The target is a DUF4926 domain-containing protein from Desulfoluna.

Target sequence: MGCIERYFKLRRGDIVFVKYTFEALDNLLVVTTVNRDRDIIVLRIAPGCEDEVERVLESFEGTVCLEEIEAPDFHESR

Starting nanobody, numbered sequentially: QVQLVETGGGLVQPGGSLRLSCTASGFLKSIDIFTWYRQAPGKQRELVAVIISGLGATNYTDSVRGRFTISRDNTKNMVYLQMNSLKPEDTAVYYCNVNRSDSWGQGTQVTVSS

All structures and effects on binding are model predictions, and none has been measured.

## Mutant 1

The substitutions are asparagine 59 to glutamate and arginine 100 to tryptophan. In CDR2, Asn59 hydrogen-bonds to target Glu23 and the Tyr20 backbone. In CDR3, Arg100 forms a salt bridge with target Asp14 and rests against Phe17 and Val64. Predicted binding is severely impaired, with no reliable pose. Glu59 may repel target Glu23, or the bulky tryptophan may not fit.

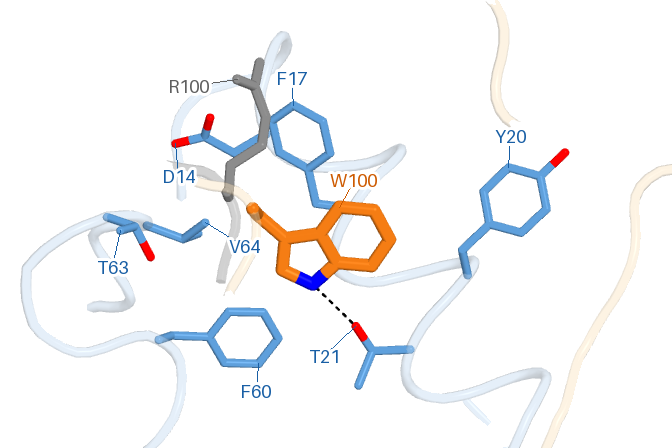
Arginine 100 to tryptophan near target Asp14, Phe17 and Val64, with the old side chain gray, the new one orange and target residues blue. These views use one predicted model apiece and draw its polar contacts as dashes; the text counts only contacts that most of the models share.

## Mutant 2

Two CDR1 residues change, leucine 28 to phenylalanine and isoleucine 33 to proline. Leu28 has no steady contact, while Ile33 packs against target Phe17, Thr21, Ser59 and Phe60. The modelled association is weaker than the parent sequence's. Pro33 reaches only Phe17 and Thr21, and binder Lys29 loses its hydrogen bonds, suggesting that proline distorts the loop.

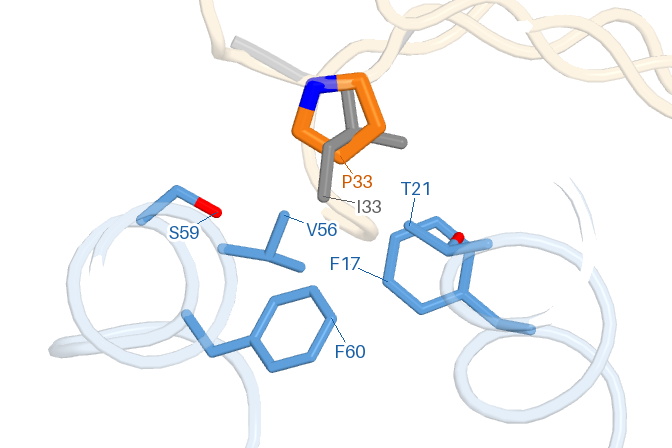
Isoleucine 33 to proline, with target Phe17, Thr21, Ser59 and Phe60.

## Mutant 3

This mutant changes serine 30 to lysine and threonine 35 to arginine. Ser30 grazes target Arg55, and Thr35 lies against target Phe17. In silico, affinity declines sharply, and no pose is dependable. Lys30 could repel Arg55, while Arg35 would put a long, charged side chain against an aromatic patch.

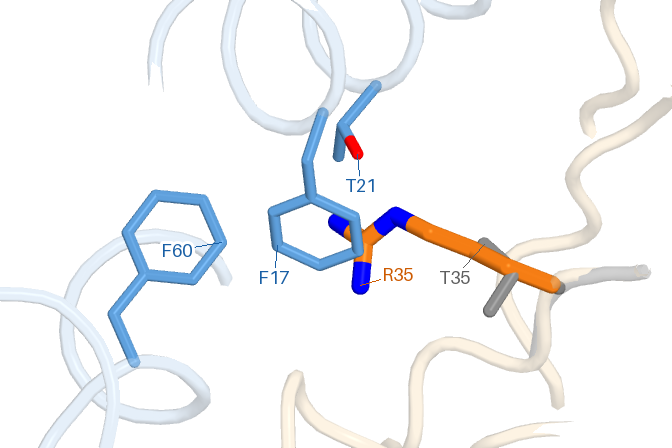
Threonine 35 to arginine, overlaid on the parent pose beside target Phe17, Thr21 and Phe60.

## Mutant 4

The substitutions are lysine 29 to alanine and asparagine 99 to aspartate. Lys29 hydrogen-bonds to the backbone of target Ser59 and Glu61, and Asn99 makes a backbone hydrogen bond to target Thr63. Predicted affinity is compromised. Asp99 keeps that bond and touches Ser59, but Ala29 makes no steady contact. Losing the lysine's hydrogen bonds is a plausible cause.

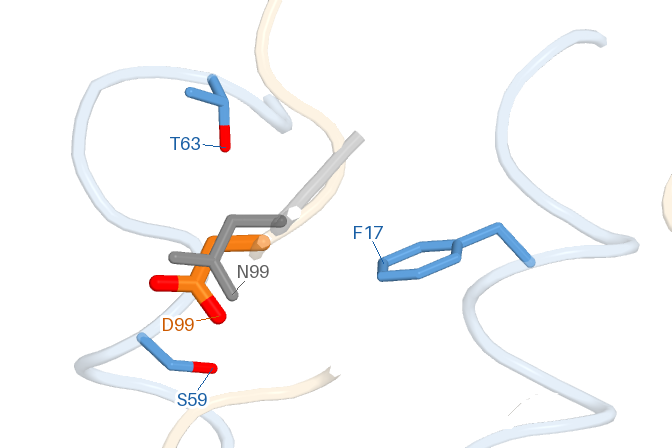
Asparagine 99 to aspartate, with target Phe17, Ser59 and Thr63.

## Mutant 5

Here the changes are lysine 29 to arginine and isoleucine 33 to methionine. Lys29 binds the backbone of target Ser59 and Glu61, and Ile33 sits among target Phe17, Thr21, Ser59 and Phe60. The predicted outcome is a loss of affinity. Arg29 bonds to Ser59 alone, while Met33 retains isoleucine's partners. The missing Glu61 bond or methionine's greater flexibility may be responsible.

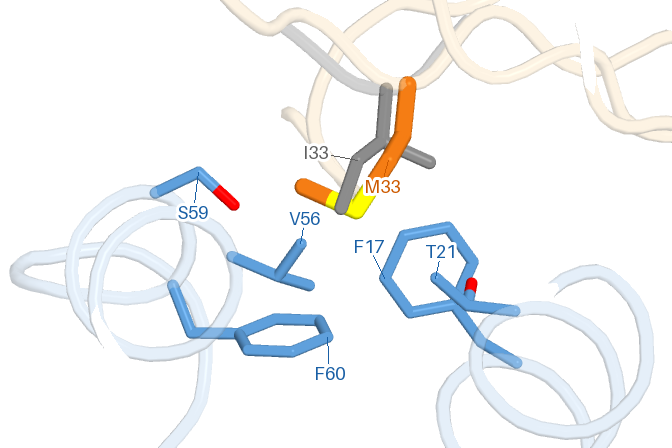
Isoleucine 33 to methionine, with target Phe17, Thr21, Ser59 and Phe60.

## Mutant 6

Two CDR2 residues change, valine 50 to serine and threonine 58 to isoleucine. Val50 only brushes target Tyr20 and Thr21, as Thr58 does target Ala24. Modelled binding is impaired. Ser50 contacts Tyr20, binder residues 48, 49 and 61 gain backbone hydrogen bonds to it, and Ile58 stays peripheral. These contacts do not explain the decline.

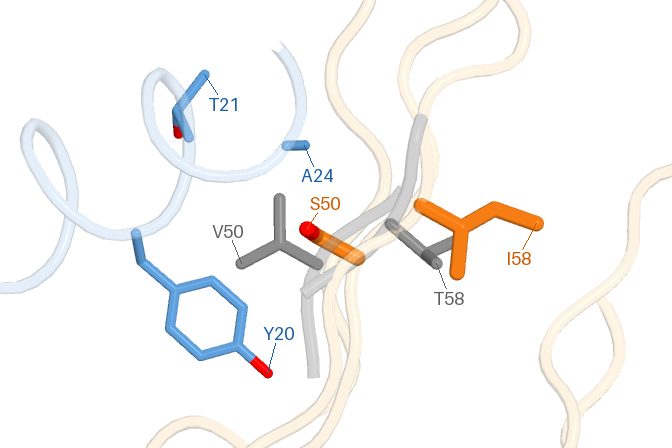
Valine 50 to serine and threonine 58 to isoleucine, with target Tyr20, Thr21 and Ala24.

## Mutant 7

The substitutions are valine 50 to phenylalanine and arginine 100 to lysine. Val50 just reaches target Tyr20 and Thr21, while Arg100 bonds to target Asp14 and the Gly13 backbone. The predicted interaction is much weaker than the parent sequence's. Lys100 keeps the salt bridge but not the Gly13 bond. Phe50 packs against Tyr20, Thr21 and Ala24, yet binder Ile33, Ile52 and Asn59 each lose a contact, so the ring may crowd its neighbours off the target.

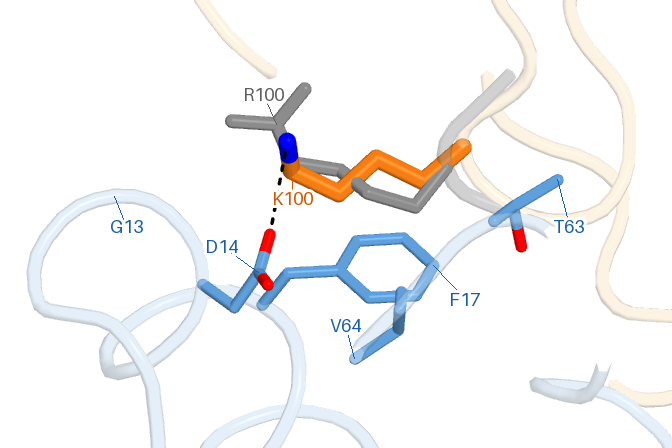
Arginine 100 to lysine, with target Gly13, Asp14, Phe17 and Val64.

## Mutant 8

This mutant changes valine 50 to leucine and leucine 55 to tyrosine, both in CDR2. Val50 skims target Tyr20 and Thr21, and Leu55 touches target Glu52. In silico, affinity improves over the parent sequence. Leu50 now packs against Tyr20 and Thr21, and Tyr55 adds target Leu25 and Val56 to its contacts. Both probably bury more nonpolar surface, though their contributions cannot be separated. This mutant becomes the parent sequence.

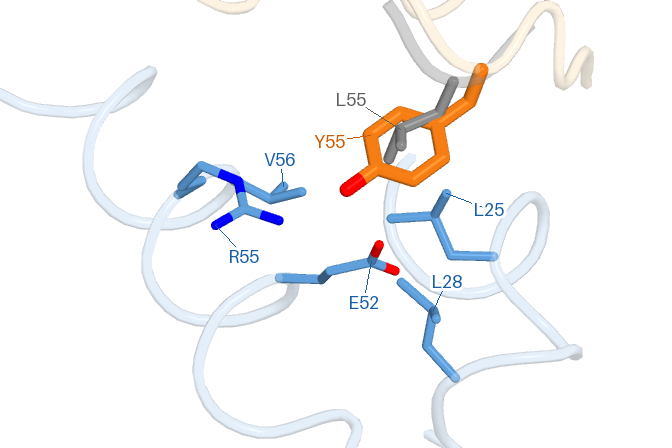
Leucine 55 to tyrosine, with target Leu25, Glu52 and Val56.

## Mutant 9

The substitutions are lysine 29 to tyrosine and isoleucine 52 to glutamine. Lys29 hydrogen-bonds to target Ser59 and Glu61, while Ile52 in CDR2 lies against target Thr21 and Leu25. Predicted affinity is badly compromised, and no reliable pose emerges. Tyrosine probably cannot reproduce lysine's bonds, and glutamine would bring a polar amide to a largely nonpolar site.

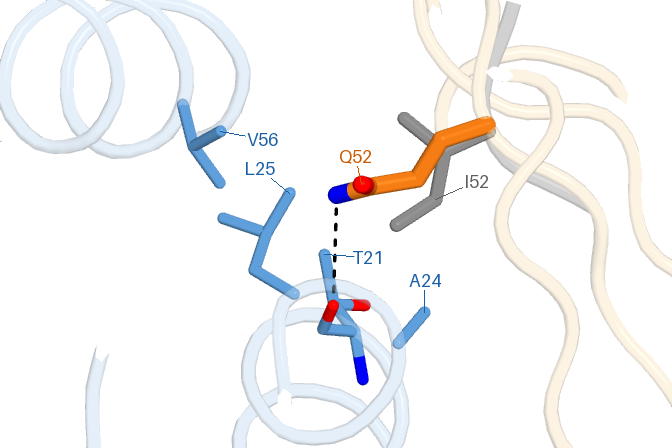
Isoleucine 52 to glutamine, with target Thr21, Ala24, Leu25 and Val56.

## Mutant 10

The same positions change, now lysine 29 to histidine and isoleucine 52 to phenylalanine. The original residues contact target Ser59 and Glu61, and target Thr21 and Leu25, respectively. The model predicts a loss of affinity. Phe52 additionally reaches target Ala24 and Val56, but His29 only grazes target Glu58 and Ser59. The extra packing apparently does not offset the lost hydrogen bonds.

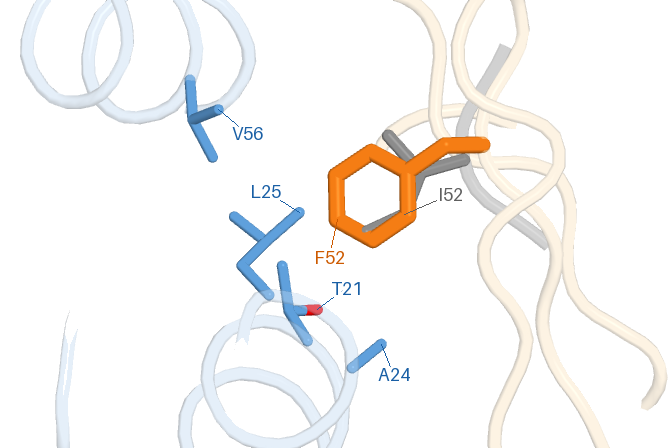
Isoleucine 52 to phenylalanine, with target Thr21, Ala24, Leu25 and Val56.

## Mutant 11

The substitutions are tyrosine 55 to asparagine and arginine 100 to asparagine. Tyr55 covers target Leu25, Glu52 and Val56, and Arg100 pairs with target Asp14. Predicted binding is essentially unchanged, and the parent sequence is retained. Asn55 makes only faint contact, while Asn100 hydrogen-bonds to Asp14 and touches target Phe17. The salt bridge appears dispensable, and a smaller residue at 100 might compensate for lost packing at 55.

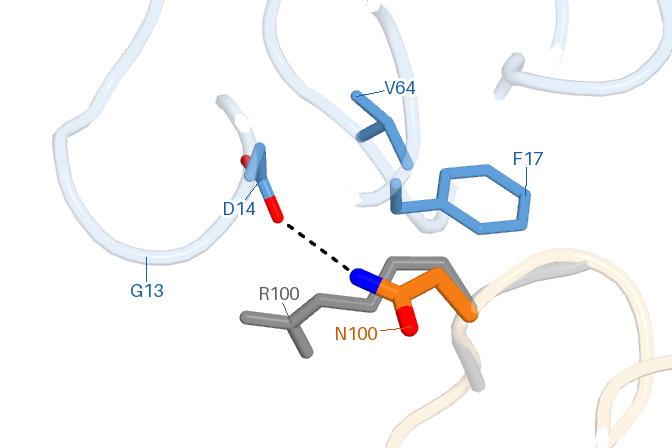
Arginine 100 to asparagine, with target Gly13, Asp14, Phe17 and Val64.

## Mutant 12

Here the changes are isoleucine 33 to valine and alanine 57 to isoleucine. Ile33 contacts target Phe17, Thr21 and Phe60, and Ala57 in CDR2 meets target Ala24. The modelled association is far weaker than the parent sequence's. Val33 no longer reaches Phe60, Ile57 gains no partner, and binder Leu47, Tyr55 and Asn59 each lose a contact. Valine may underfill its site while isoleucine wedges CDR2 away.

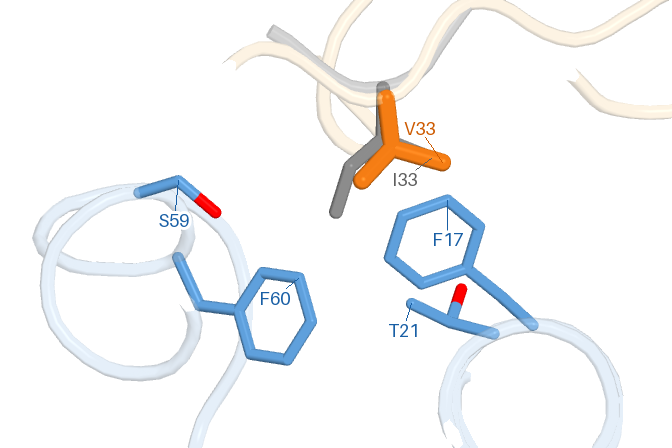
Isoleucine 33 to valine, with target Phe17, Thr21, Ser59 and Phe60.

## Mutant 13

The substitutions are tyrosine 55 to phenylalanine and arginine 100 to glycine. Tyr55 lies against target Leu25, Glu52 and Val56, while Arg100 engages target Gly13, Asp14, Phe17 and Val64. In silico, affinity improves over the parent sequence. Phe55 also reaches target Leu28. Gly100 makes little contact, but binder Ile33 and Asn99 now pack against target Ser59, and binder Ser101 against target Thr63. Phenylalanine may suit the leucine-lined patch better, and glycine may let CDR3 settle closer. Both substitutions are carried forward.

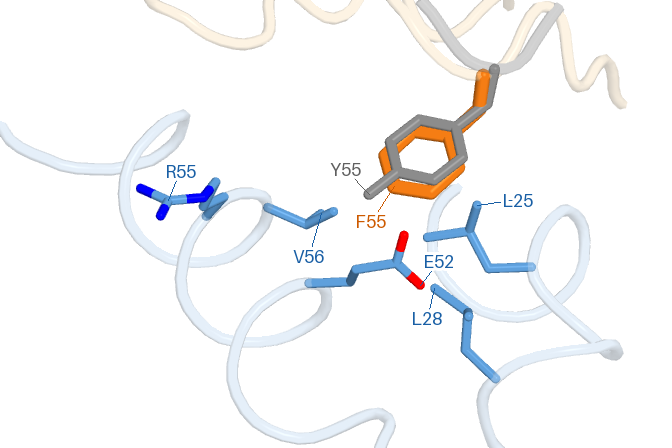
Tyrosine 55 to phenylalanine, with target Leu25, Leu28, Glu52 and Val56.

## Mutant 14

This mutant changes isoleucine 33 to tryptophan and threonine 35 to phenylalanine. Ile33 sits among target Phe17, Thr21, Ser59 and Phe60, while Thr35 brushes Phe17. Predicted affinity is severely compromised, with no dependable pose. Two large rings probably overfill the space between the target's helices.

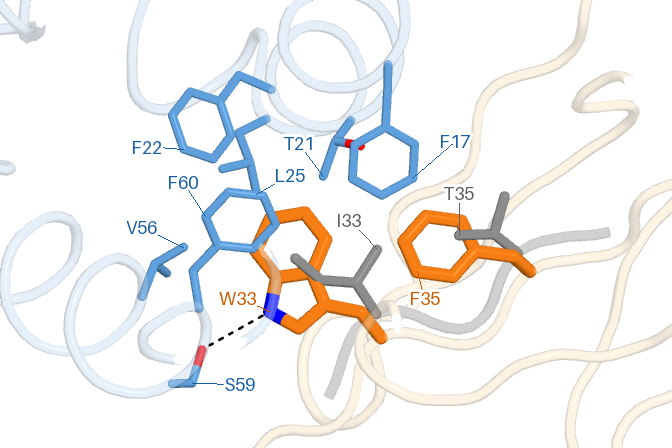
Isoleucine 33 to tryptophan and threonine 35 to phenylalanine, with target Phe17, Thr21 and Phe60.

## Mutant 15

The substitutions are threonine 58 to aspartate and serine 101 to proline. Thr58 grazes target Ala24, and Ser101 in CDR3 rests on target Thr63. The predicted outcome is a loss of affinity. Asp58 stays peripheral, Pro101 contacts target Phe17 instead, and binder Asp102 takes over Thr63. Binder Ile33 also loses target Ser59, suggesting that proline shifts CDR3 into a poorer fit.

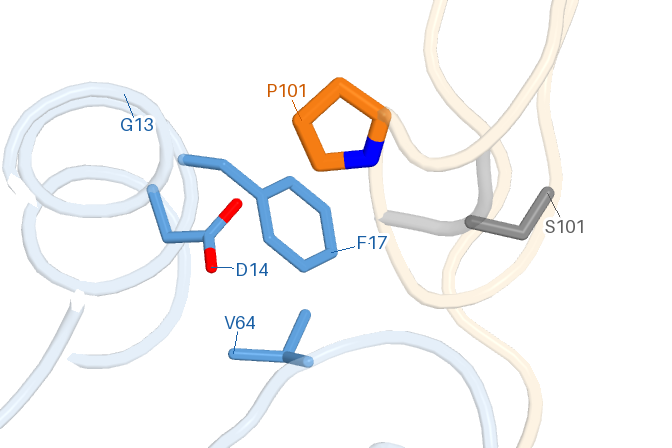
Serine 101 to proline, with the parent overlaid on the mutant pose near target Asp14, Phe17 and Val64.

## Mutant 16

Here the changes are threonine 35 to glutamine and glycine 100 to proline. Both original residues lightly touch target Phe17, and Gly100 also skims target Thr63 and Val64. Modelled binding is strongly impaired. Both new residues pack against Phe17, but binder Ile33 loses target Thr21 and Ser59, and binder Asn99 loses Ser59. Added bulk or a stiffer CDR3 may prop the interface open.

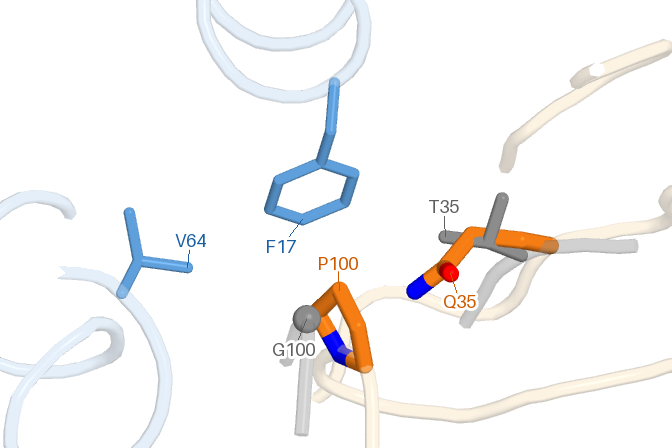
Glycine 100 to proline and threonine 35 to glutamine, with target Phe17 and Val64.

## Mutant 17

The substitutions are leucine 50 to lysine and isoleucine 52 to valine. Leu50 packs against target Tyr20 and Thr21, and Ile52 against Thr21 and Leu25. The predicted interaction is much weaker than the parent sequence's, and no reliable pose is found. Lysine would probably bury an unpaired charge, and valine may leave a gap.

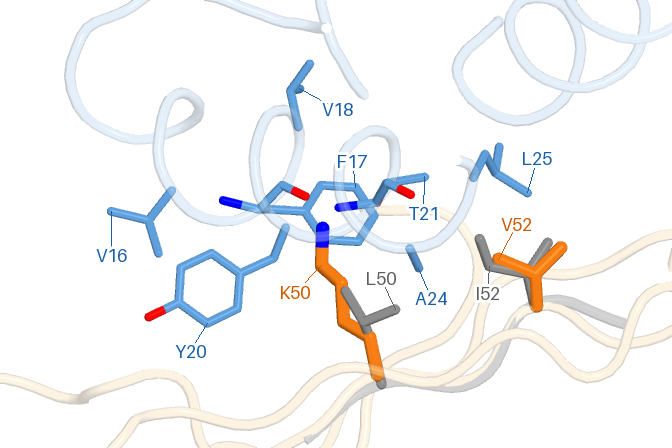
Leucine 50 to lysine and isoleucine 52 to valine, overlaid on the parent pose beside target Tyr20, Thr21 and Leu25.

## Best design and target preferences

Mutant 13 is the best design, carrying Leu50, Phe55 and Gly100. It has a confidently modelled interface and is predicted to bind better than the starting nanobody.

Final sequence: QVQLVETGGGLVQPGGSLRLSCTASGFLKSIDIFTWYRQAPGKQRELVALIISGFGATNYTDSVRGRFTISRDNTKNMVYLQMNSLKPEDTAVYYCNVNGSDSWGQGTQVTVSS

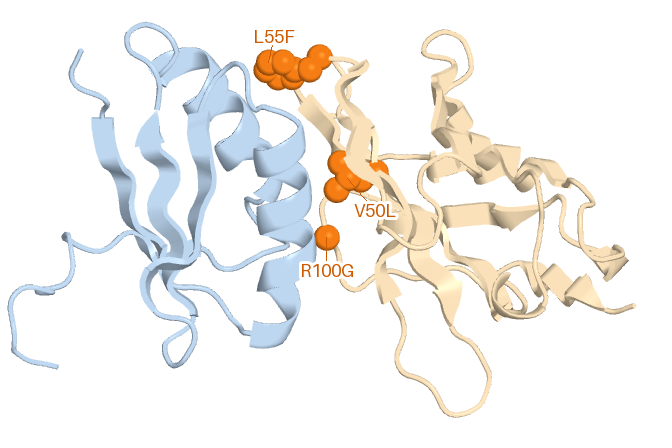
The final complex, with the target pale blue, the binder pale orange and side chains that differ from the start as orange spheres.

Because substitutions come in pairs, preferences at single positions remain inferences. The predictions favor closely fitted nonpolar side chains over the target's helices and the adjoining loop. On the binder, these are Ile33 against target Phe17, Thr21 and Phe60, Leu50 and Ile52 around target Tyr20, Thr21 and Leu25, and Phe55 against target Leu25, Leu28 and Val56. Binder Ile31 and Leu47, never varied, extend this packing. The favored designs also keep binder Lys29 bonded to the backbone of target Ser59 and Glu61, and binder Asn59 to target Tyr20 and Glu23.

The predictions favor small residues at binder positions 35, 57 and 100, and do not require a salt bridge to target Asp14. They disfavor mutants with proline at 33, 100 or 101, large rings at 33, 35 or 50, or polar replacements at 50 or 52. Extra contacts at one position appear to be of little value when they cost neighbouring residues their own.